# Mutating a nanobody against an SDR family oxidoreductase

The target is an SDR family oxidoreductase from Streptomycetaceae.

Target sequence: MSPGASVVLFGGLAKERPYPGSTVVTTFNAGITGLVKTLAVEMAPHRVHALHPGLIGDSPKWRDVPNPPHSAQTPIGRLVTMAEIADATDFLLRNTGINAHDLYIDGGLLAT

Starting nanobody, numbered sequentially along the chain: QVQLQESGGGLVQAGGSLRLSCAASGSSISTYSMGWYRQAPGKEREQVAGISSRGRTNYADSVKGRFTISRDNDTVYLQMNSLKPEDTAVYYCAAFPANYDDYDYSESYWGQGTQVTVSS

A model of the two together, with the target as the first chain:
């Protein structure tokens, strides 16, 4: 790995909000949190983060669905976008003061 | 997989009522969010009403006070009162999985649609 390189691992919300059929996804999401902590210690001084996006409104799955599930329930009144995920990823990669952090980007859905 | 079948559409005079039903077969949709959508000729599909797995409802402004969405296990209903010619459209039932992130491979499901025609 290049000197100064950092890593973002993608998780999700299922570890916080499980649902019928989410056994594998919930386990994977929770595992990412533990993996980030271990790797941050083992790969020091390289930084390792987790990013946990919610539903992505402009993804192929949702972009053609008017008023998709959870959008009205989300505090910002909509689902997050691919651009917002990319911006959060870039922030984690650029900000050298952040390490071993689980960053949720869900428009506030988990607060509800 | 899940198949959705709409019923209850038809021709009705303005001011009349219709009740649409959407029955699920295959797998249970009790944990899914459900919605009724409509598409008139030359227009984009719009949400008419939605209902969460726990029963929370939402409605398009154009139908508030006239339409009521409800659910009973694997069946979703749309009671349409005080119908107007503007309500003429193909009505679709949709089921969306309960997931909170994009890792879930669960699909959304759509019915084939049922025609509602409101004559003046």
């Amino acid at each position: 790995m290049s000197p100064g390189a950092s890593v973002v691992l993608f998780g999700g919300l299922a570890k916080e909000r499980p649902y019928p059929g989410s056994t594998v996804v919930t386990t994977f999401n929770a595992g990412i949190t533990g993996l980030v902590k271990t790797l941050a210690v083992e790969m020091a001084p390289h930084r390792v983060h987790a990013l946990h996006p919610g539903l992505i409104g402009d993804s192929p799955k949702w972009r053609d669905v008017p008023n998709p599930p959870h959008s009205a329930q989300t505090p910002i009144g909509r689902l997050v976008t691919m651009a917002e995920i990319a911006d959060a990823t870039d922030f984690l990669l650029r900000n050298t003061g952040i390490n071993a952090h689980d960053l949720y980007i869900d428009g506030g859905l988990l607060a509800t | 997989q899940v198949q959705l079948q709409e019923s209850g559409g038809g021709l009705v005079q303005a001011g009349g009522s219709l009740r649409l039903s959407c029955a699920a077969s295959g797998s249970s949709i009790s944990t899914y969010s459900m919605g009724w959508y409509r598409q008139a000729p030359g227009k984009e599909r719009e949400q008419v009403a939605g209902i969460s797995s726990r029963g929370r409802t939402n409605y398009a402004d154009s139908v508030k006070g006239r339409f009521t969405i409800s659910r009973d296990n694997d069946t979703v209903y749309l009671q349409m009162n005080s119908l107007k010619p503007e309500d003429t459209a193909v009505y679709y039932c949709a089921a969306f999985p309960a997931n909170y992130d994009d890792y879930d491979y669960s699909e959304s499901y759509w019915g084939q649609g049922t025609q509602v025609t409101v004559s003046s």

All structures and binding outcomes here are computer predictions, not measurements.

## 1. Ser106Lys

Problem: In the nanobody's CDR3 loop, Ser106 hydrogen-bonds through its backbone to target Lys61. What does a long, positive side chain do here?

Solution: Predicted affinity increases, making this mutant the current lead. Lys106 bonds to the backbone of target Gly21, and nanobody Asp102 and Tyr103 gain bonds to target Ser59 and Asn29, respectively. Lysine's reach may help, though the Gly21 bond comes and goes in later mutants.

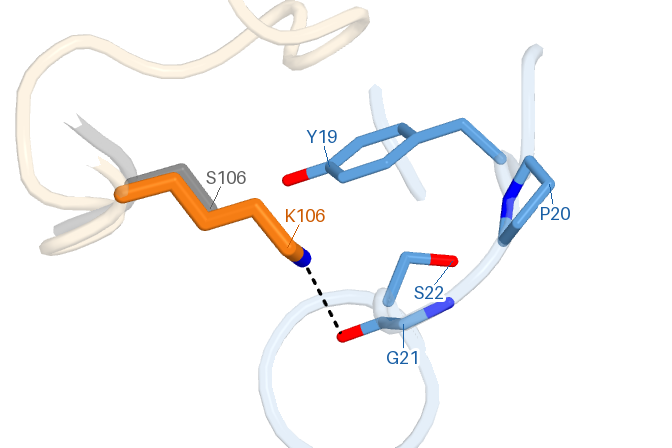
Ser106Lys near target Tyr19, Pro20 and Gly21, with the old side chain gray, the new one orange and target residues blue. These views use one predicted model apiece and draw its polar contacts as dashes; a bond that most other predictions lack is treated as absent in the text.

## 2. Tyr100Leu + Asp102Glu

Problem: CDR3's Tyr100 rests against target Leu13, Arg17, Tyr19, His70 and Leu109. Asp102 contacts target Leu55 and bonds to Ser59, Trp62 and the Ile56 backbone. How do a smaller hydrophobe and a longer acid compare?

Solution: The pair ranks better and becomes the lead. Leu100 keeps those neighbors except Leu109, while Glu102 preserves the hydrogen bonds but leaves Leu55. The contacts don't explain the gain, and either mutation could be responsible.

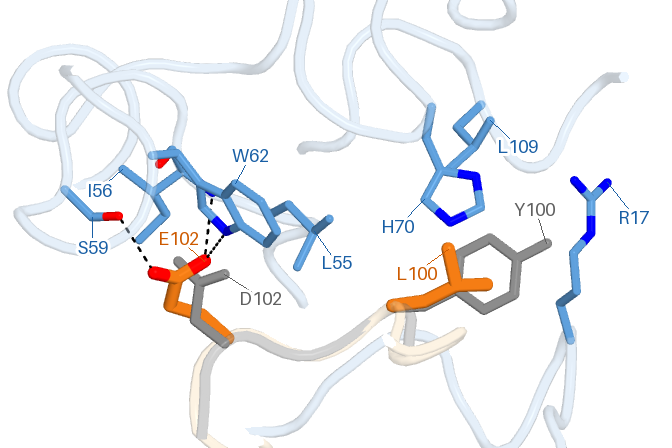
Tyr100Leu + Asp102Glu with target Arg17, Ile56, Ser59, Trp62 and His70.

## 3. Ala98His + Tyr105Gln

Problem: In CDR3, Ala98 grazes target Tyr19, Pro20 and His70, and Tyr105 lies against target Lys61. What happens when one gains a ring and the other loses one?

Solution: The mutant scores far below the lead. His98 meets target Tyr19, but Gln105 finds no lasting partner. Crowding at 98 or the lost aromatic contact could be the cause.

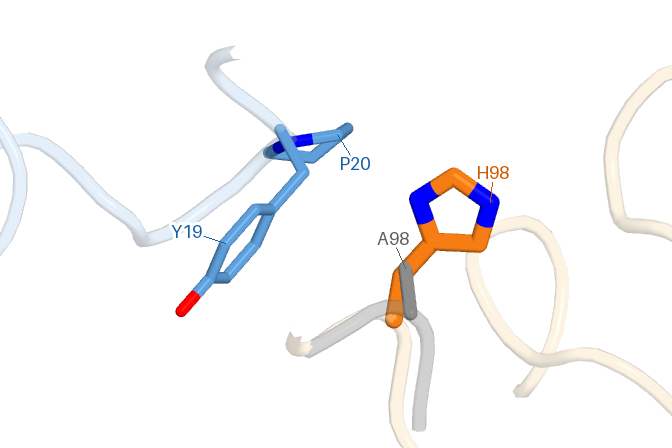
Ala98His beside target Tyr19 and Pro20.

## 4. Tyr103Asp + Tyr105Trp

Problem: CDR3's Tyr103 sits against target Gly11, Val25 and Phe28 and bonds to Asn29, while Tyr105 touches target Lys61. Can an acid and a larger ring stand in?

Solution: The pair comes out behind in the prediction. Asp103 only brushes the target, and Trp105 loses Lys61. A short, charged side chain probably suits the largely nonpolar patch at 103 poorly, though either change may contribute.

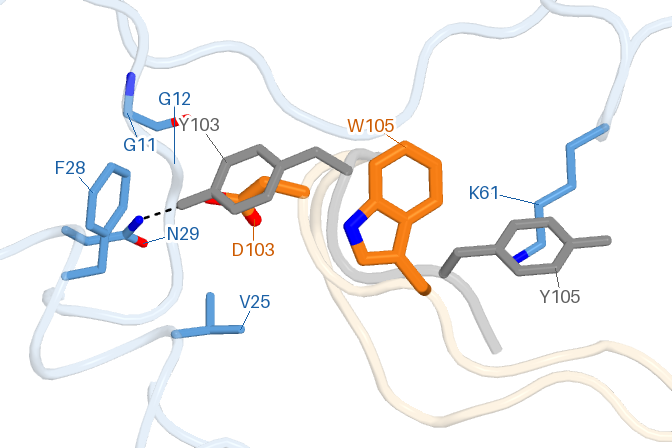
Tyr103Asp + Tyr105Trp with target Gly11, Val25, Phe28, Asn29 and Lys61.

## 5. Phe96Ile

Problem: Phe96, early in CDR3, nestles against target Trp62, Val65 and Pro69. Will a branched hydrophobe serve as well?

Solution: Predicted affinity decreases sharply. Ile96 misses target Val65, and nanobody Tyr37 and Asp101 lose bonds to the target backbone. The broad ring probably both covers this patch and holds the nanobody in position.

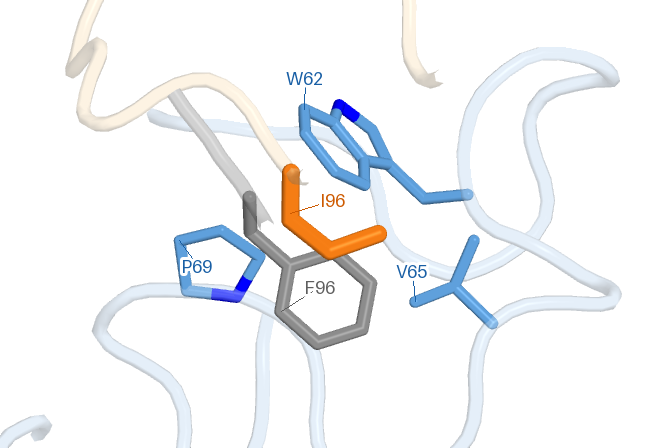
Phe96Ile with target Trp62, Val65 and Pro69.

## 6. Leu100Met + Asp101Asn

Problem: Leu100 touches target Leu13, Arg17, Tyr19 and His70. Its CDR3 neighbor Asp101 contacts target Gly12 and Val25 and bonds to Asn29 and the backbones of Leu13 and Ala14. What do two conservative swaps change?

Solution: The mutant ranks far worse. Met100 adds target Leu109 and a backbone bond with Leu13, but Asn101 keeps only Val25 and Asn29. Nanobody Tyr103 also loses contacts, suggesting a less snugly seated loop.

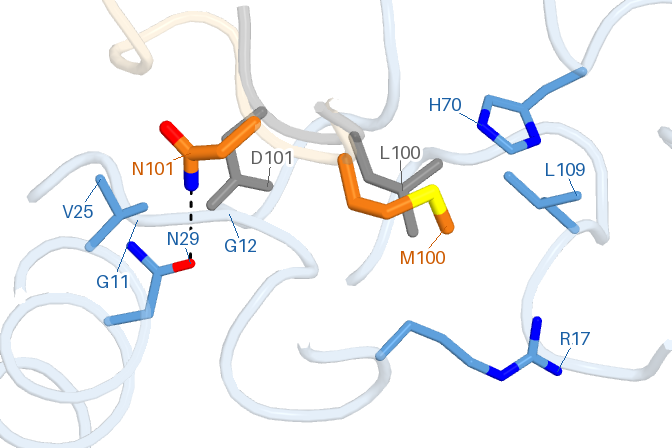
Leu100Met + Asp101Asn with target Gly12, Arg17, Val25, Asn29, His70 and Leu109.

## 7. Ser33Arg + Leu100Met

Problem: Ser33 in CDR1 skims target Pro69, and Leu100 lies among target Leu13, Arg17, Tyr19 and His70. How do longer side chains fare at both?

Solution: The pair scores below the lead. Arg33 settles against target Pro69 and Met100 again reaches Leu109, while nanobody Tyr103 leaves target Val25. Both methionine mutants fall behind, but neither tests that mutation alone.

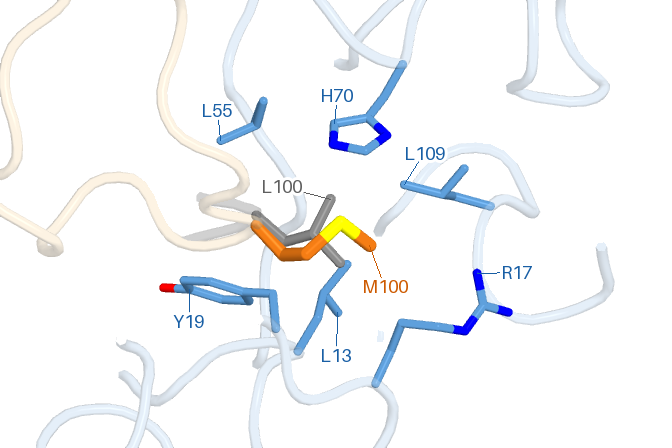
Leu100Met with target Leu13, Arg17, Tyr19, His70 and Leu109.

## 8. Arg56Ile + Ala98Trp

Problem: Arg56 in CDR2 has slight contact with target Gln73, as Ala98 does with target Tyr19, Pro20 and His70. What does more hydrophobic surface do?

Solution: The combination is predicted to be very harmful. Ile56 meets target Gln73, and Trp98 reaches His70, Gln73 and Leu109. Nanobody Leu100 loses target His70, however, so tryptophan may be displacing an existing contact.

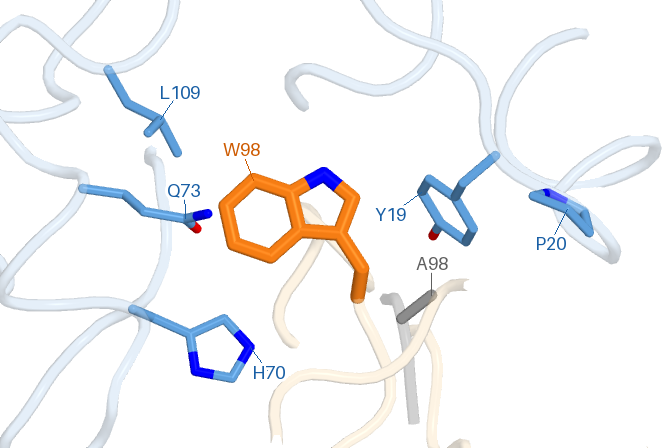
Ala98Trp with target His70, Gln73 and Leu109.

## 9. Asp101Ala

Problem: Asp101 touches target Gly12 and Val25 and bonds to Leu13, Ala14 and Asn29. Is a methyl group enough?

Solution: The mutant comes out far behind in the prediction. Ala101 makes only glancing contacts, and nanobody Leu100 loses target Leu13. Alanine probably gives up the hydrogen bonds without filling the space.

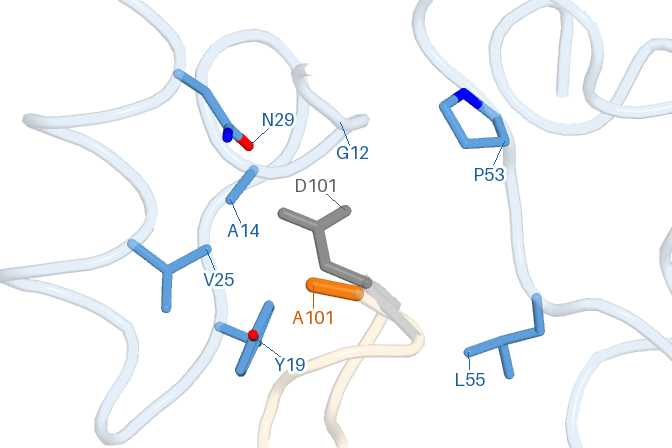
Asp101Ala with target Gly12, Ala14, Tyr19, Val25, Asn29 and Leu55.

## 10. Asp101Tyr

Problem: The same Asp101 bonds to the target backbone next to Gly12. How does an aromatic ring fit there?

Solution: It ranks far worse than the lead. Tyr101 touches target Gly12 and Val25 without the hydrogen bonds, and nanobody Leu100 and Tyr103 both shed contacts. The ring seems too large for this site.

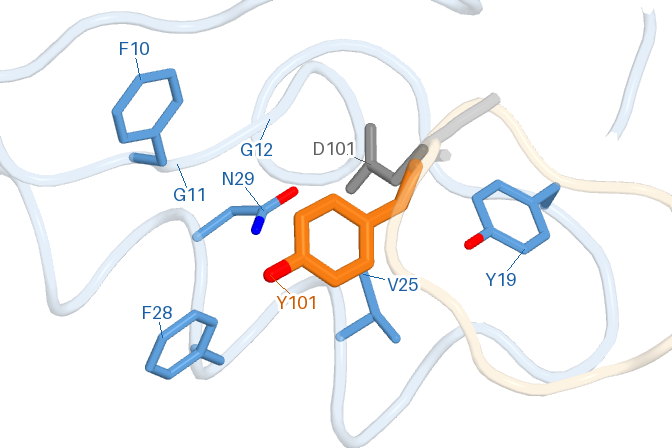
Asp101Tyr with target Gly12, Tyr19, Val25 and Asn29.

## 11. Arg56His + Tyr103Met

Problem: Arg56 grazes target Gln73, while Tyr103 engages target Gly11, Val25, Phe28 and Asn29. Can histidine and a flexible hydrophobe take over?

Solution: Predicted affinity decreases. Neither new residue holds a contact, and nanobody Asp101 loses its bonds to the target backbone. Tyrosine's ring may brace this stretch of CDR3, although the effect of His56 cannot be separated out.

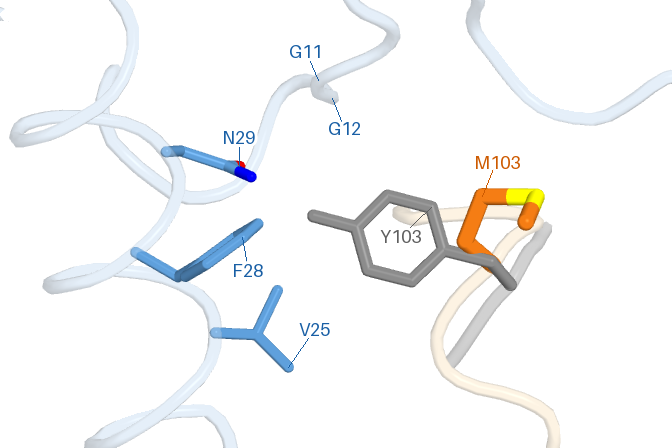
Tyr103Met with target Gly11, Val25, Phe28 and Asn29.

## 12. Ser108Asn

Problem: Ser108, late in CDR3, only just reaches target Lys61 and Trp62. What does an amide do here?

Solution: The mutation is predicted to be helpful and joins the lead. Asn108 lies against both target residues and bonds to the Lys61 backbone, probably thanks to its extra length. Nanobody Glu102 trades its bond to target Ser59 for contact with Leu55.

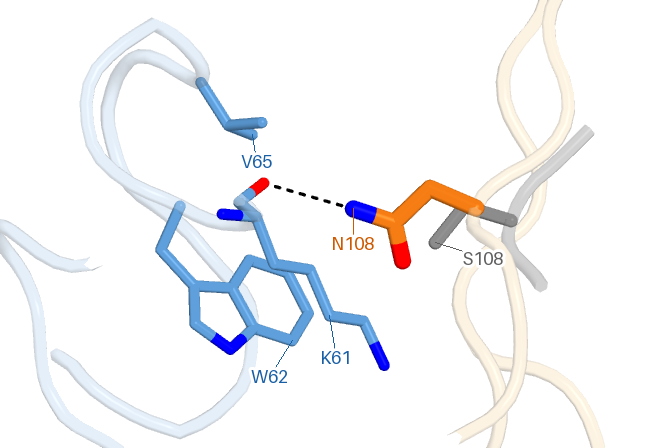
Ser108Asn with target Lys61, Trp62 and Val65.

## 13. Asn58Gly + Asp101Val

Problem: Asn58 in CDR2 brushes target Asn67, and Asp101 bonds to target Leu13, Ala14 and Asn29. What happens without either polar group?

Solution: The mutant scores above the lead and replaces it. Gly58 has no steady contact, while Val101 fits among target Gly12, Ala14, Tyr19 and Val25. Nanobody Leu100 swaps target Leu13 for Leu55, and Tyr103 bonds to the target's Gly11 backbone. Valine may fill a space too large for alanine and too small for tyrosine, without the cost of burying a charge. Gly58 could also contribute.

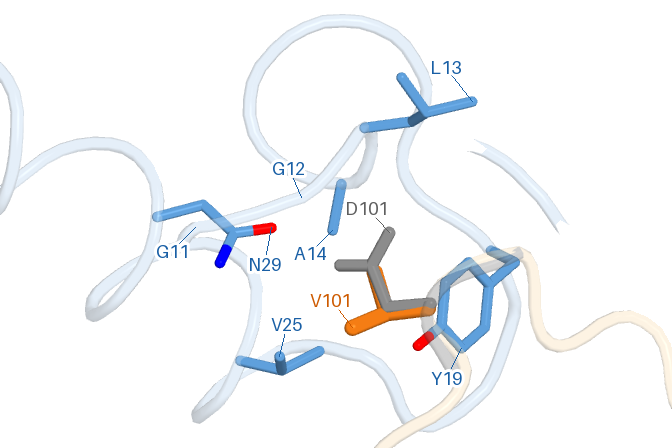
Asp101Val with target Gly12, Ala14, Tyr19 and Val25.

## 14. Val101Asp + Asn108Ser

Problem: Val101 touches target Gly12, Ala14, Tyr19 and Val25, and Asn108 holds target Lys61 and Trp62. How do the original residues fare with Gly58 in place?

Solution: The double reversion ranks far worse. Asp101 regains its bonds to the target backbone, but Ser108 retains only faint contact and nanobody Tyr103 loses target Phe28. Val101 and Asn108 thus appear valuable together, in unknown proportions.

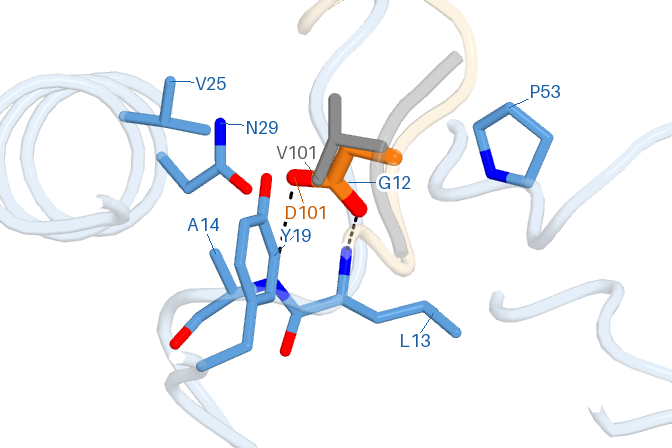
Val101Asp with target Gly12, Leu13, Ala14, Tyr19 and Val25.

## 15. Pro97Val + Leu100Ala

Problem: In CDR3, Pro97 skims target Lys61, and Leu100 contacts target Arg17, Tyr19, Leu55 and His70. What follows from replacing the proline and trimming the leucine?

Solution: The mutant scores far below the lead. Its placement on the target is too uncertain to read contacts from. Losing proline's rigidity or leucine's hydrophobic surface could plausibly unsettle the loop.

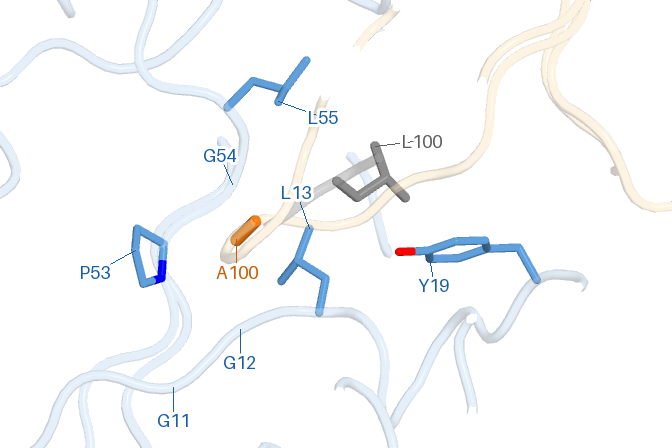
Leu100Ala with target Leu13, Tyr19 and Leu55.

## 16. Ala98Phe

Problem: Ala98 lightly touches target Tyr19 and Pro20. What does a ring do here with no other mutation?

Solution: Predicted affinity decreases steeply. Phe98 contacts target Tyr19 and His70, but nanobody Leu100 and Glu102 lose target Leu55, and Val101 loses target Tyr19. Bulk here probably pushes the loop out of place, which also fits the histidine and tryptophan mutants.

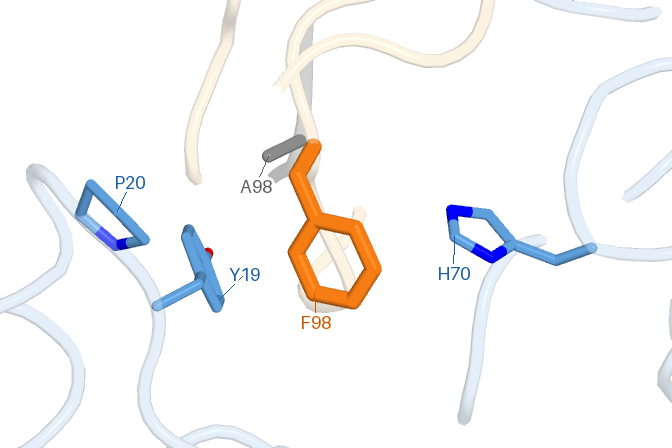
Ala98Phe with target Tyr19, Pro20 and His70.

## What the predictions favor

The best design is mutant 13, carrying Asn58Gly + Tyr100Leu + Asp101Val + Asp102Glu + Ser106Lys + Ser108Asn. It ranks far better than the start, with a confidently modelled interface.

Final sequence: QVQLQESGGGLVQAGGSLRLSCAASGSSISTYSMGWYRQAPGKEREQVAGISSRGRTGYADSVKGRFTISRDNDTVYLQMNSLKPEDTAVYYCAAFPANLVEYDYKENYWGQGTQVTVSS

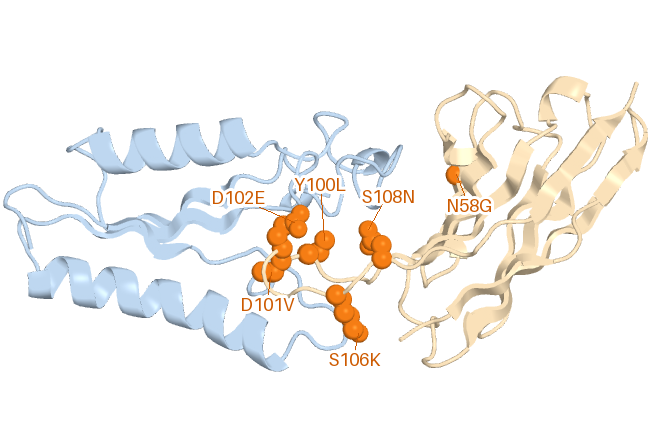
The final complex, with the target pale blue, the nanobody pale orange and the side chains that differ from the start as orange spheres.

CDR3 carries most of the interface. The predictions favor aromatic nanobody residues at 96, against target Trp62, Val65 and Pro69, and at 103, against target Val25 and Phe28 with a bond to Asn29. Between them, they favor leucine at 100, compact valine at 101 and an acid at 102 that bonds to target Trp62 and the Ile56 backbone. Nanobody Tyr105, Lys106 and Asn108 engage target Lys61. Untested support comes from nanobody Thr31, Tyr37, Gln47, Asn99 and Asp104.

The predictions disfavor bulk at 98, isoleucine at 96, and alanine or tyrosine at 101. Paired mutants also caution against methionine at 100 and against replacing Tyr103 or Tyr105. A new contact is a poor bargain when it pulls neighboring residues off the target.